A binder for the nucleoid-associated protein from the Microgenomates group faces a chemical problem. The target's helices, strands and loops mix oily side chains with polar and charged ones, and covering the first kind pays only if the second kind keeps its water or finds a new partner.

Target sequence: MGLLDGVKQLGDLNQMRKTAQQIQSQLAAERVEVVKQTSKGTLKIVLTGDQKVLEVSLDGVRDYELEAALGEALYKSQMVAASKLQQLSGGMGGLMGGGGQ

Starting binder, a 94-residue minibinder: MSKETAEIILDVLLEFNEELVKIFSKKNPDFKKDAEKFNKQFEEEIKELKKKLEKTDDDDDKEKSIVIKAGFKLNDELMQMMLMEYLKKILKKN

Predicted structure:
Amino acid sequence: MGLLDGVKQLGDLNQMRKTAQQIQSQLAAERVEVVKQTSKGTLKIVLTGDQKVLEVSLDGVRDYELEAALGEALYKSQMVAASKLQQLSGGMGGLMGGGGQ
Amino acid sequence: MSKETAEIILDVLLEFNEELVKIFSKKNPDFKKDAEKFNKQFEEEIKELKKKLEKTDDDDDKEKSIVIKAGFKLNDELMQMMLMEYLKKILKKN
Repeated sequence: MGLLDGVKQLGDLNQMRKTAQQIQSQLAAERVEVVKQTSKGTLKIVLTGDQKVLEVSLDGVRDYELEAALGEALYKSQMVAASKLQQLSGGMGGLMGGGGQ
Repeated sequence: MSKETAEIILDVLLEFNEELVKIFSKKNPDFKKDAEKFNKQFEEEIKELKKKLEKTDDDDDKEKSIVIKAGFKLNDELMQMMLMEYLKKILKKN
């Protein structure tokens, strides 16, 4: 009951949606770079804070197949999570990609 | 996909979550302890997936894919829980 009990008021729901949109925008602007040494070379992966794949490369050469596969997996996971969150919170789908991706 | 690649993908998810903790902690220091708790929980869950991957035959592409999909699903669930907890903190301050 926690958060939803405290936010049952209609005004608080609107503020929650605005705050969620702000957070999503901030995450989309963030970049996370991961670099790993592998048996085949230096792997570099770049993601946004909201988990969109920007780059997958090995020794500076883009691996478009892995980039696409990783992006699809993250997108599918996001769609499942957004649907579940929308059921529980009644409108946060915009943050998690349900209606506002 | 090799087991090495699959393990690297799981490691990438761990490092991504570590950076998310930094981002949330920077934007709201009152959330730092909660964000670190979510990171530790995720770390433990990914560790279990890595153990499963180690027991998987390198030729078993289906099983490797299942482990990786579980990793992505876990990542999104923890991200959602972290975002919900962050929203709770902000709304309590109002």

Every structure and effect on binding described here is predicted by computer, not measured. Each mutant is built from and compared with the reference, the best design up to that point. Mutations are always in the binder. The first reference is the starting design, which has no reliable placement on the target.

Q: What do E4Y and D11E do in the binder's first helix?

A: The mutant scores below the reference. One acid becomes an aromatic ring and another grows longer, but neither design docks reliably, so contacts cannot explain the difference.

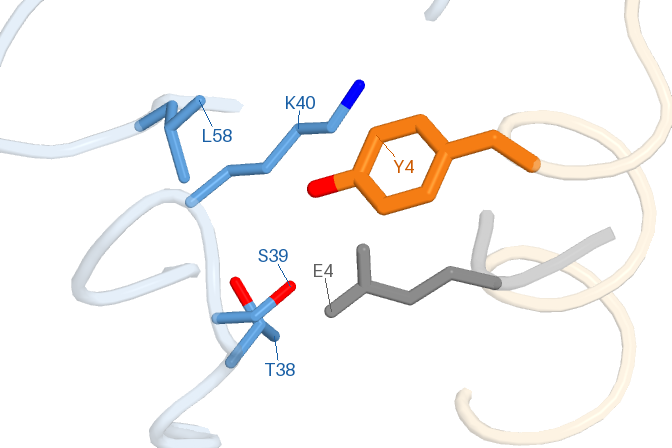
E4Y near target Thr38, Ser39 and Lys40, with the old side chain gray, the new one orange and target residues blue. These views use one predicted model apiece and draw its polar contacts as dashes; the text counts only contacts that most of the models share.

Q: How about F16I, F72I, Q80M and N94S together?

A: This set scores below the reference. The first and third helices each lose a ring, position 80 turns oily and the last residue shrinks. The binder still finds no definite position.

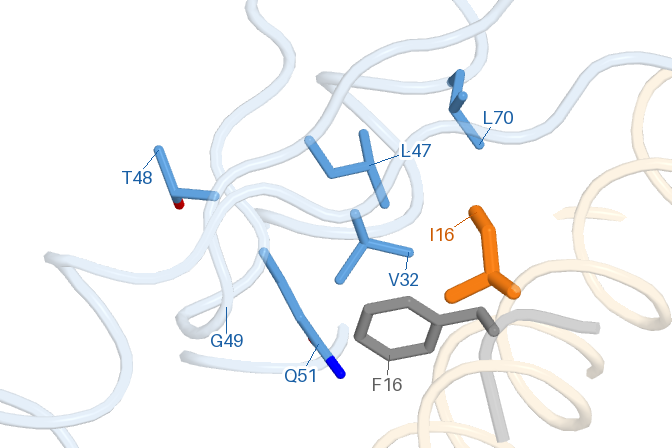
F16I with target Val32, Leu47 and Gln51.

Q: What comes of E4R, F72R, L83G and L91K?

A: They score below the reference. An acid turns basic, and the third helix trades hydrophobic residues for charges and a flexible glycine. That could weaken the helix, though no dependable complex is there to show it.

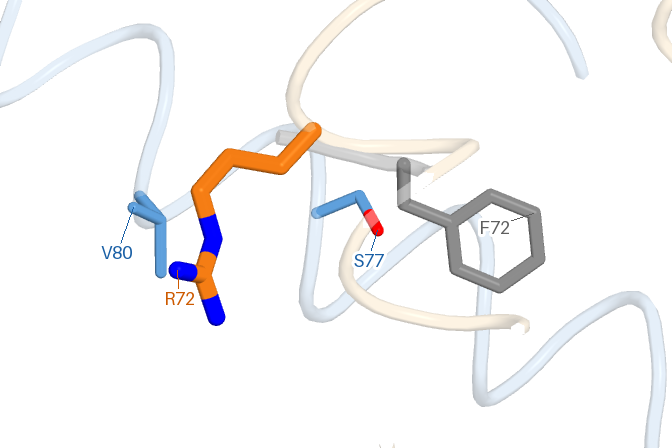
F72R with target Ser77 and Val80, the old binder laid onto the new pose.

Q: How does the first helix respond to I9N and F24W?

A: The pair scores below the reference. Position 9 becomes polar and position 24 gains a larger ring, while the placement stays too uncertain to suggest a cause.

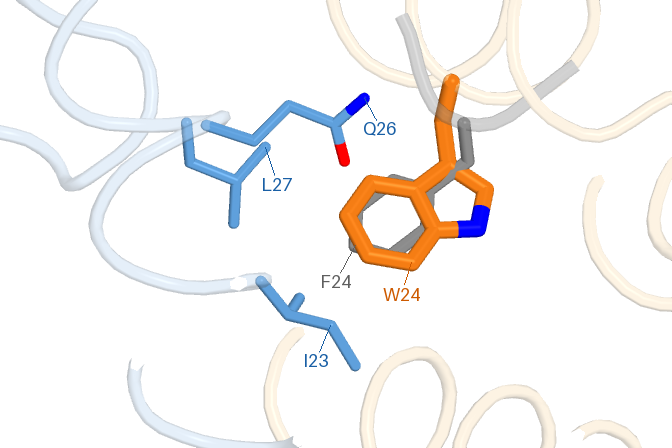
F24W with target Ile23, Gln26 and Leu27.

Q: And to E4S, I8H, I9M and E19R?

A: This mutant scores below the starting design, which remains the reference. The helix loses acids and branched side chains without settling anywhere on the target, so the drop is unexplained.

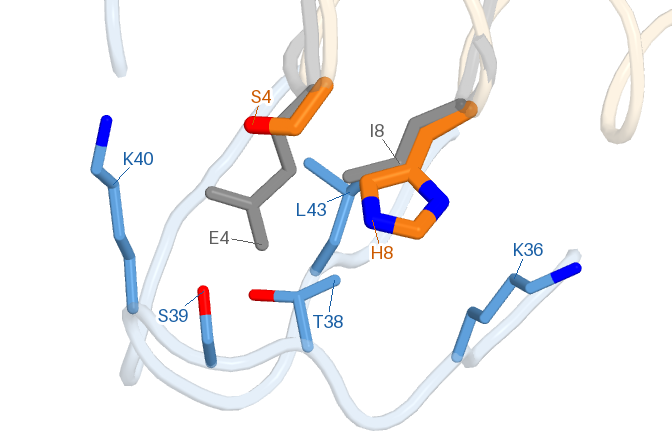
I8H and E4S with target Lys36, Thr38 and Ser39.

Q: What happens with L83N and L87V in the third helix?

A: The mutant scores far above the reference and replaces it. A defined complex appears, with binder Val87 nestled among target Met16, Thr19, Ala20 and Ile23, and binder Asn83 grazing target Leu27. Compact valine plausibly lets the helices approach closely, though the two mutations cannot be separated.

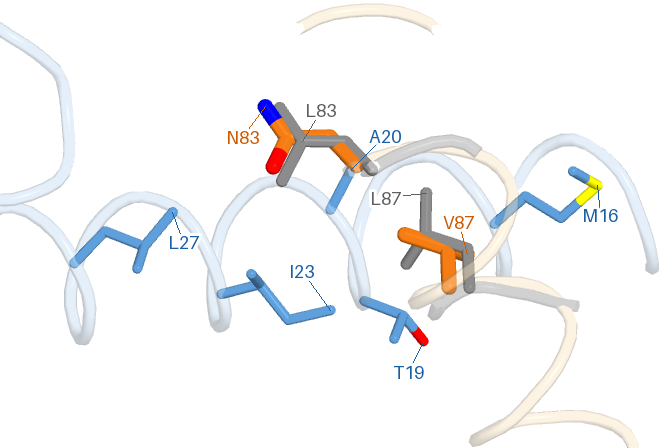
L87V and L83N with target Met16, Ala20, Ile23 and Leu27, the old binder laid onto the new pose.

Q: What is the effect of E4T and K27H?

A: They score far below the reference, and the defined complex disappears. Binder Glu4 had hydrogen-bonded to target Ser39, including its backbone, and binder Lys27 had formed a salt bridge with target Glu30. Threonine is shorter than glutamate and a weaker acceptor, which may matter, but histidine could also contribute.

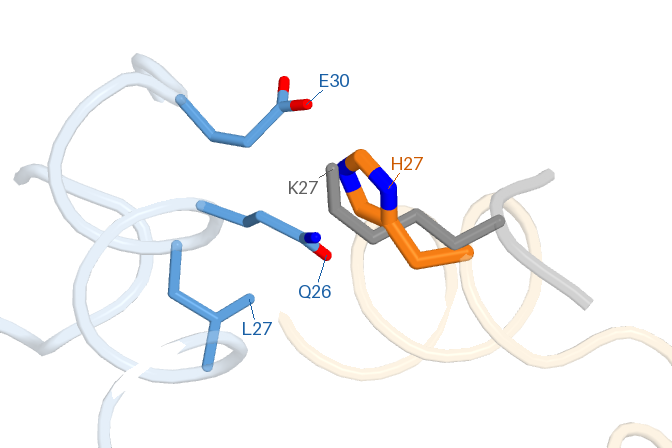
K27H with target Gln26, Leu27 and Glu30, the mutant laid onto the earlier pose.

Q: Where do M79Q and Y86L leave the design?

A: It scores above the reference, and both mutations are carried forward. In the third helix, position 79 still lies against target Gln51 and position 86 against target Ile23. An amide beside an amide and leucine beside isoleucine are reasonable matches. The gain may also be indirect, since binder Leu20, Phe24 and Ile90 now reach target Leu27, Gln26 and Thr19, respectively, although binder Met84 leaves target Met16.

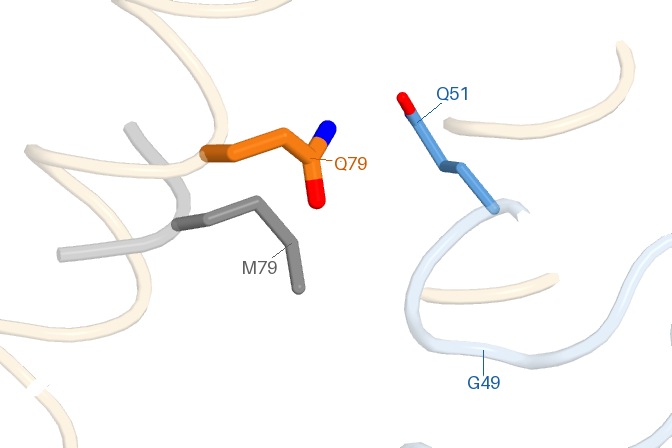
M79Q with target Gly49 and Gln51.

Q: What follows from I9L and N83Y?

A: The result scores below the reference. Binder Leu9 newly meets target Leu66 and Leu70, while Tyr83 loses asparagine's faint contact with target Ile23 and Leu27. The binder moves, breaking the bond from its Glu4 to the backbone of target Ser39 and the salt bridge from its Asp11 to target Lys36. The new hydrophobic contact apparently fails to repay that rearrangement.

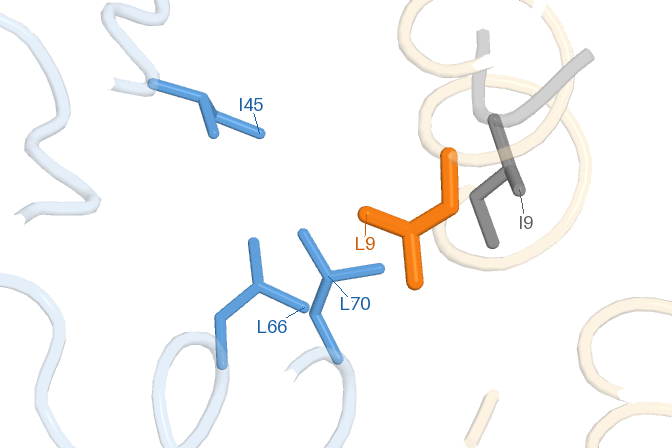
I9L with target Ile45, Leu66 and Leu70.

Q: How do D11F, K27V and F72W fare?

A: They score far below the reference, with no trustworthy docking. Binder positions 11 and 27 can no longer form salt bridges with target Lys36 and Glu30. Binder Phe72 had rested on target Leu70, Ala73 and Leu74, where tryptophan may be too bulky. No single mutation can be blamed.

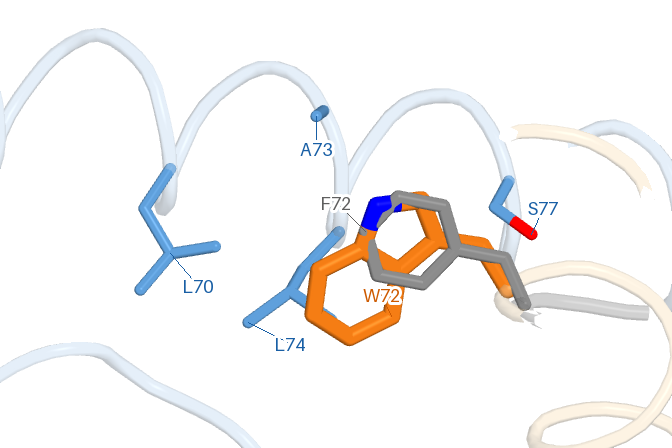
F72W with target Leu70, Ala73 and Leu74.

Q: What about I8N with Q79K?

A: This combination scores far below the reference. Binder Ile8 had covered target Thr38 on a strand, whereas asparagine leans on target Lys36, whose salt bridge with binder Glu15 is lost. Binder Lys79 only brushes target Asp50 and Gln51, where glutamine had fitted against Gln51. Both positions seem to give up close packing.

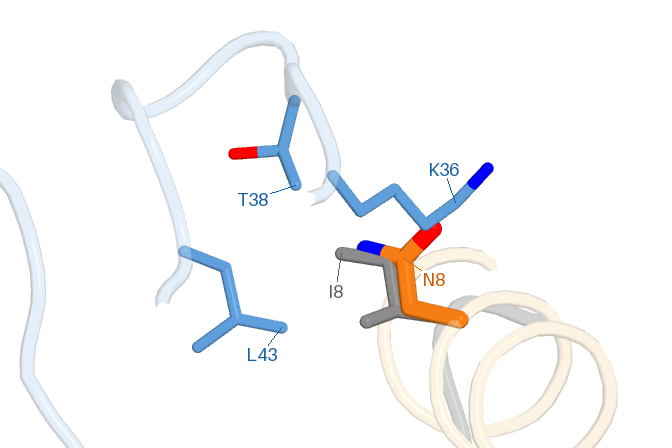
I8N with target Lys36, Thr38 and Leu43.

Q: What do E15D, D76A and Q80L bring?

A: The mutant scores far above the reference and takes its place. Binder Asp15 keeps glutamate's contact with target Val34 and its salt bridge to target Lys36. In the third helix, Ala76 gives up a hydrogen bond to target Ser77 but stays against Ser77 and Gln78. Binder Leu80 settles onto target Ala81, Leu85 and Met96, a patch glutamine hardly reached, and binder Met84 and Val87 gain contacts there too. Burying this oily surface without a nearby carboxylate probably outweighs the losses, which include binder Asp11's salt bridge.

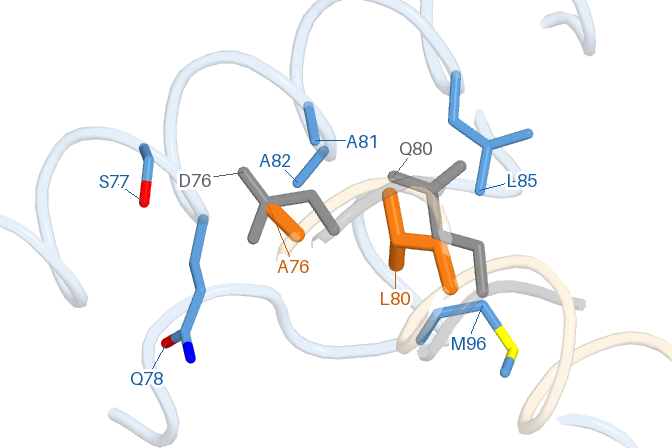
D76A and Q80L with target Ser77, Ala81, Leu85 and Met96.

Q: How does a mutant with E4G, F72V, M84L and I90M compare?

A: It scores far below the reference. Binder Gly4 loses the hydrogen bonds to target Ser39, and Leu84 loses methionine's hold on target Leu85 and Met96. Binder Val72 leaves target Leu70 and Leu74 for Lys76 and Ser77, while Met90 keeps isoleucine's partners, target Thr19 and Ile23. Several anchors go at once, so the cost may be shared.

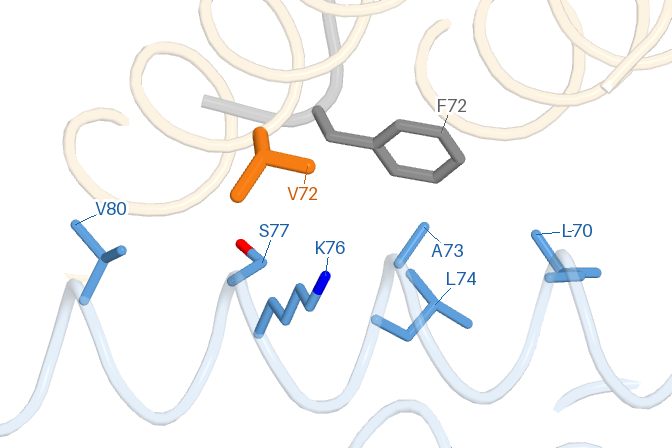
F72V with target Leu70, Ala73, Leu74 and Ser77.

Q: What results from E19A and E77I?

A: The design scores far below the reference and no longer docks convincingly. Binder Glu19 had lain against target Val32, and Glu77 had just skimmed target Ala81. These modest contacts do not explain so large a fall.

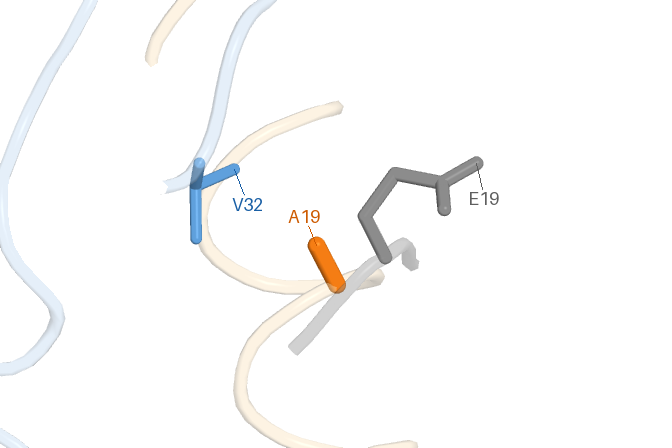
E19A with target Val32.

Q: What changes with I23N, K73M and E77R?

A: This mutant scores far below the reference, its position now uncertain. Binder Ile23 had pressed against target Glu30, and asparagine offers less packing surface. Binder Met73 removes a positive charge near target Lys84, but Arg77 adds one a helical turn away, possibly cancelling the relief.

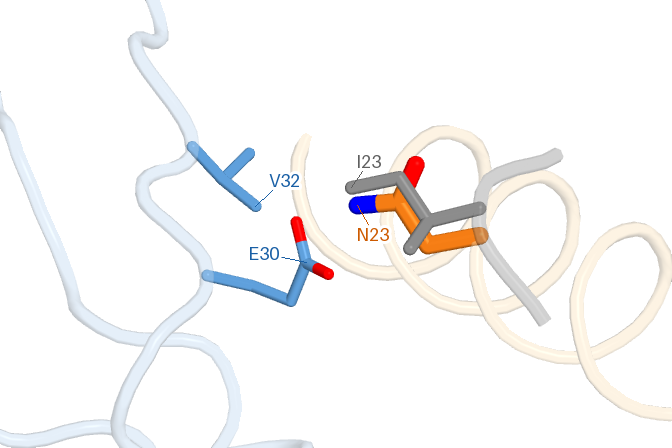
I23N with target Glu30 and Val32, the mutant laid onto the earlier pose.

Q: How do T5D, L20M, K27M and T56I work out?

A: Together they score above the reference, and all are kept. Binder Asp5 forms a salt bridge with target Lys40, where threonine had no lasting contact, and Met20 firms up leucine's light touch on target Gly49. Binder Met27 trades the salt bridge with target Glu30 for packing against Ile23, Gln26 and Leu27, suggesting that this position needs no charge. Loop residue 56 stays off the target, and binder Gln79 gains a hydrogen bond to target Gln78. The credit cannot be divided.

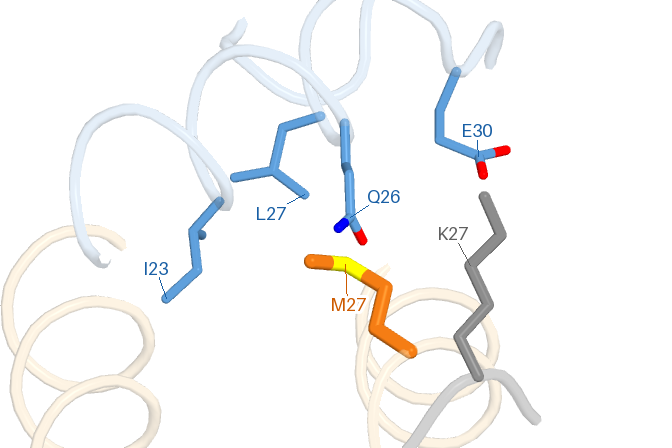
K27M with target Ile23, Gln26, Leu27 and Glu30.

Q: What do F72M, A76V and I90V do in the third helix?

A: The trio scores below the reference. Binder Met72 and Val76 keep their predecessors' partners, but the shorter Val90 touches target Thr19 without reaching Ile23. Binder Gln79 also loses its hydrogen bond to target Gln78, perhaps nudged by the bulkier residue at 76.

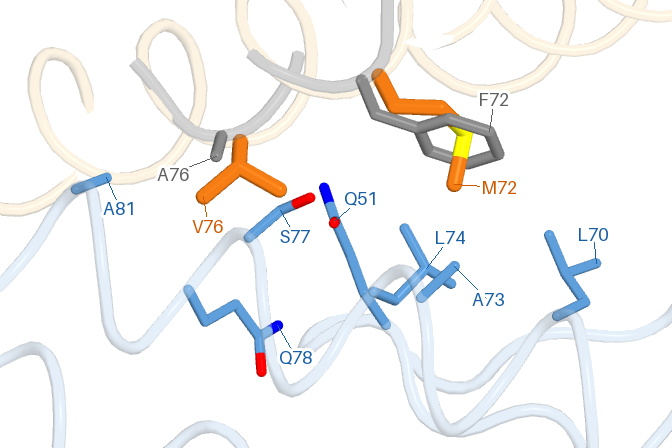
F72M and A76V with target Leu70, Leu74, Ser77 and Gln78.

Q: How about D11E, K73I, N83Y and L91A?

A: The mutant scores about level with the reference, which stays. The longer binder Glu11 forms a salt bridge with target Lys36, and Ile73 swaps repulsion from target Lys84 for contact with Val80. Binder Tyr83 now lies along target Ala20, Ile23 and Gln24, hydrogen-bonding to the Ala20 backbone, while Ala91 exchanges target Gln15 for Thr19. These gains may be offset as binder Leu80 and Met84 release target Met96 and binder Gln79 loses its hydrogen bond.

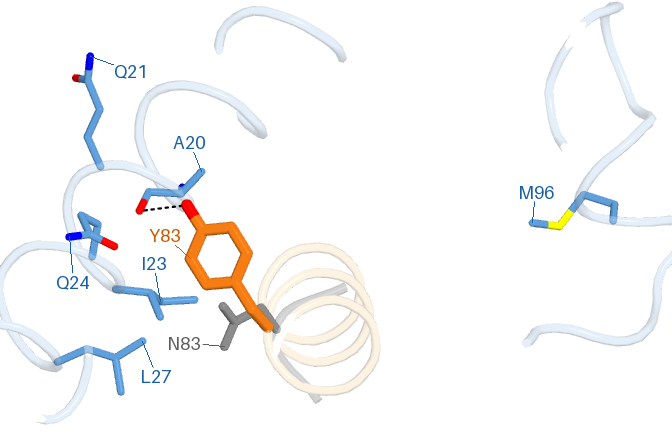
N83Y with target Ala20, Ile23 and Gln24.

Q: What is the outcome of L80R and V87W?

A: The pair scores far below the reference. Binder Arg80 puts a charge against target Ala81 and Ala82. Binder Trp87 keeps most of valine's partners and hydrogen-bonds to the backbone of target Met16. However, binder positions 80, 84 and 87 all lose target Met96, so charge and bulk probably disrupt that hydrophobic cluster.

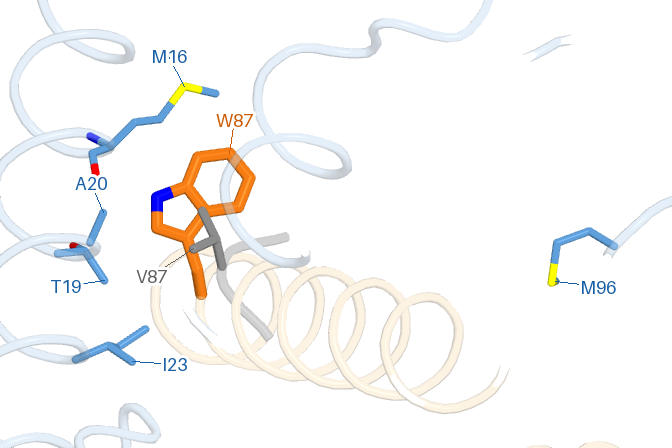
V87W with target Met16, Ile23 and Met96.

The best design overall carries T5D, E15D, L20M, K27M, T56I, D76A, M79Q, Q80L, L83N, Y86L and L87V. It scores far above the start, with a confidently predicted interface.

Final binder: MSKEDAEIILDVLLDFNEEMVKIFSKMNPDFKKDAEKFNKQFEEEIKELKKKLEKIDDDDDKEKSIVIKAGFKLNAELQLMMNMELVKKILKKN

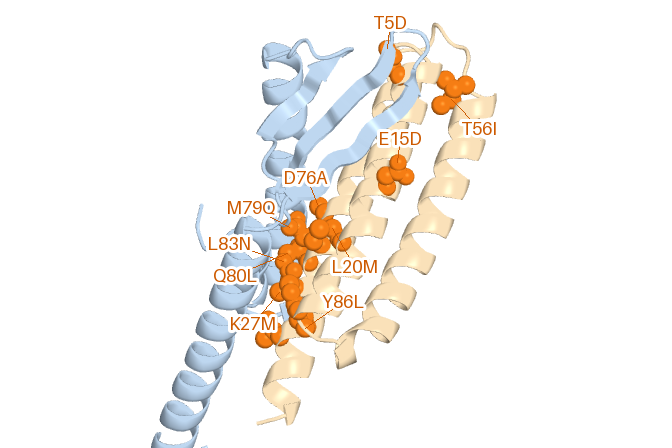
The whole final complex, with the target pale blue, the binder pale orange and side chains that differ from the start as orange spheres.

Since mutations came in groups, individual preferences are inferences. On the binder's third helix, the predictions favor moderately sized hydrophobic residues: Leu80, Met84 and Val87 around target Met96, with Leu86, Val87, Ile90 and Leu91 along the target helix from Gln15 to Ile23. They also favor binder Phe72 against target Leu70 and Leu74, a small residue at 76, and a neutral amide at 79 beside target Gln51 and Gln78.

On the first helix, they favor acids at 4, 5 and 15, facing target Ser39, Lys40 and Lys36. Hydrophobic residues at binder 8, 12 and 16 cover the target's strands, while methionines at 20 and 27 meet target Gly49 and Leu27.

The predictions disfavor designs that put charge at binder 80, tryptophan at 72 or 87, or asparagine at 8 or 23, and those that remove Glu4 or Glu19. A new contact seems worthwhile only when these existing anchors survive it.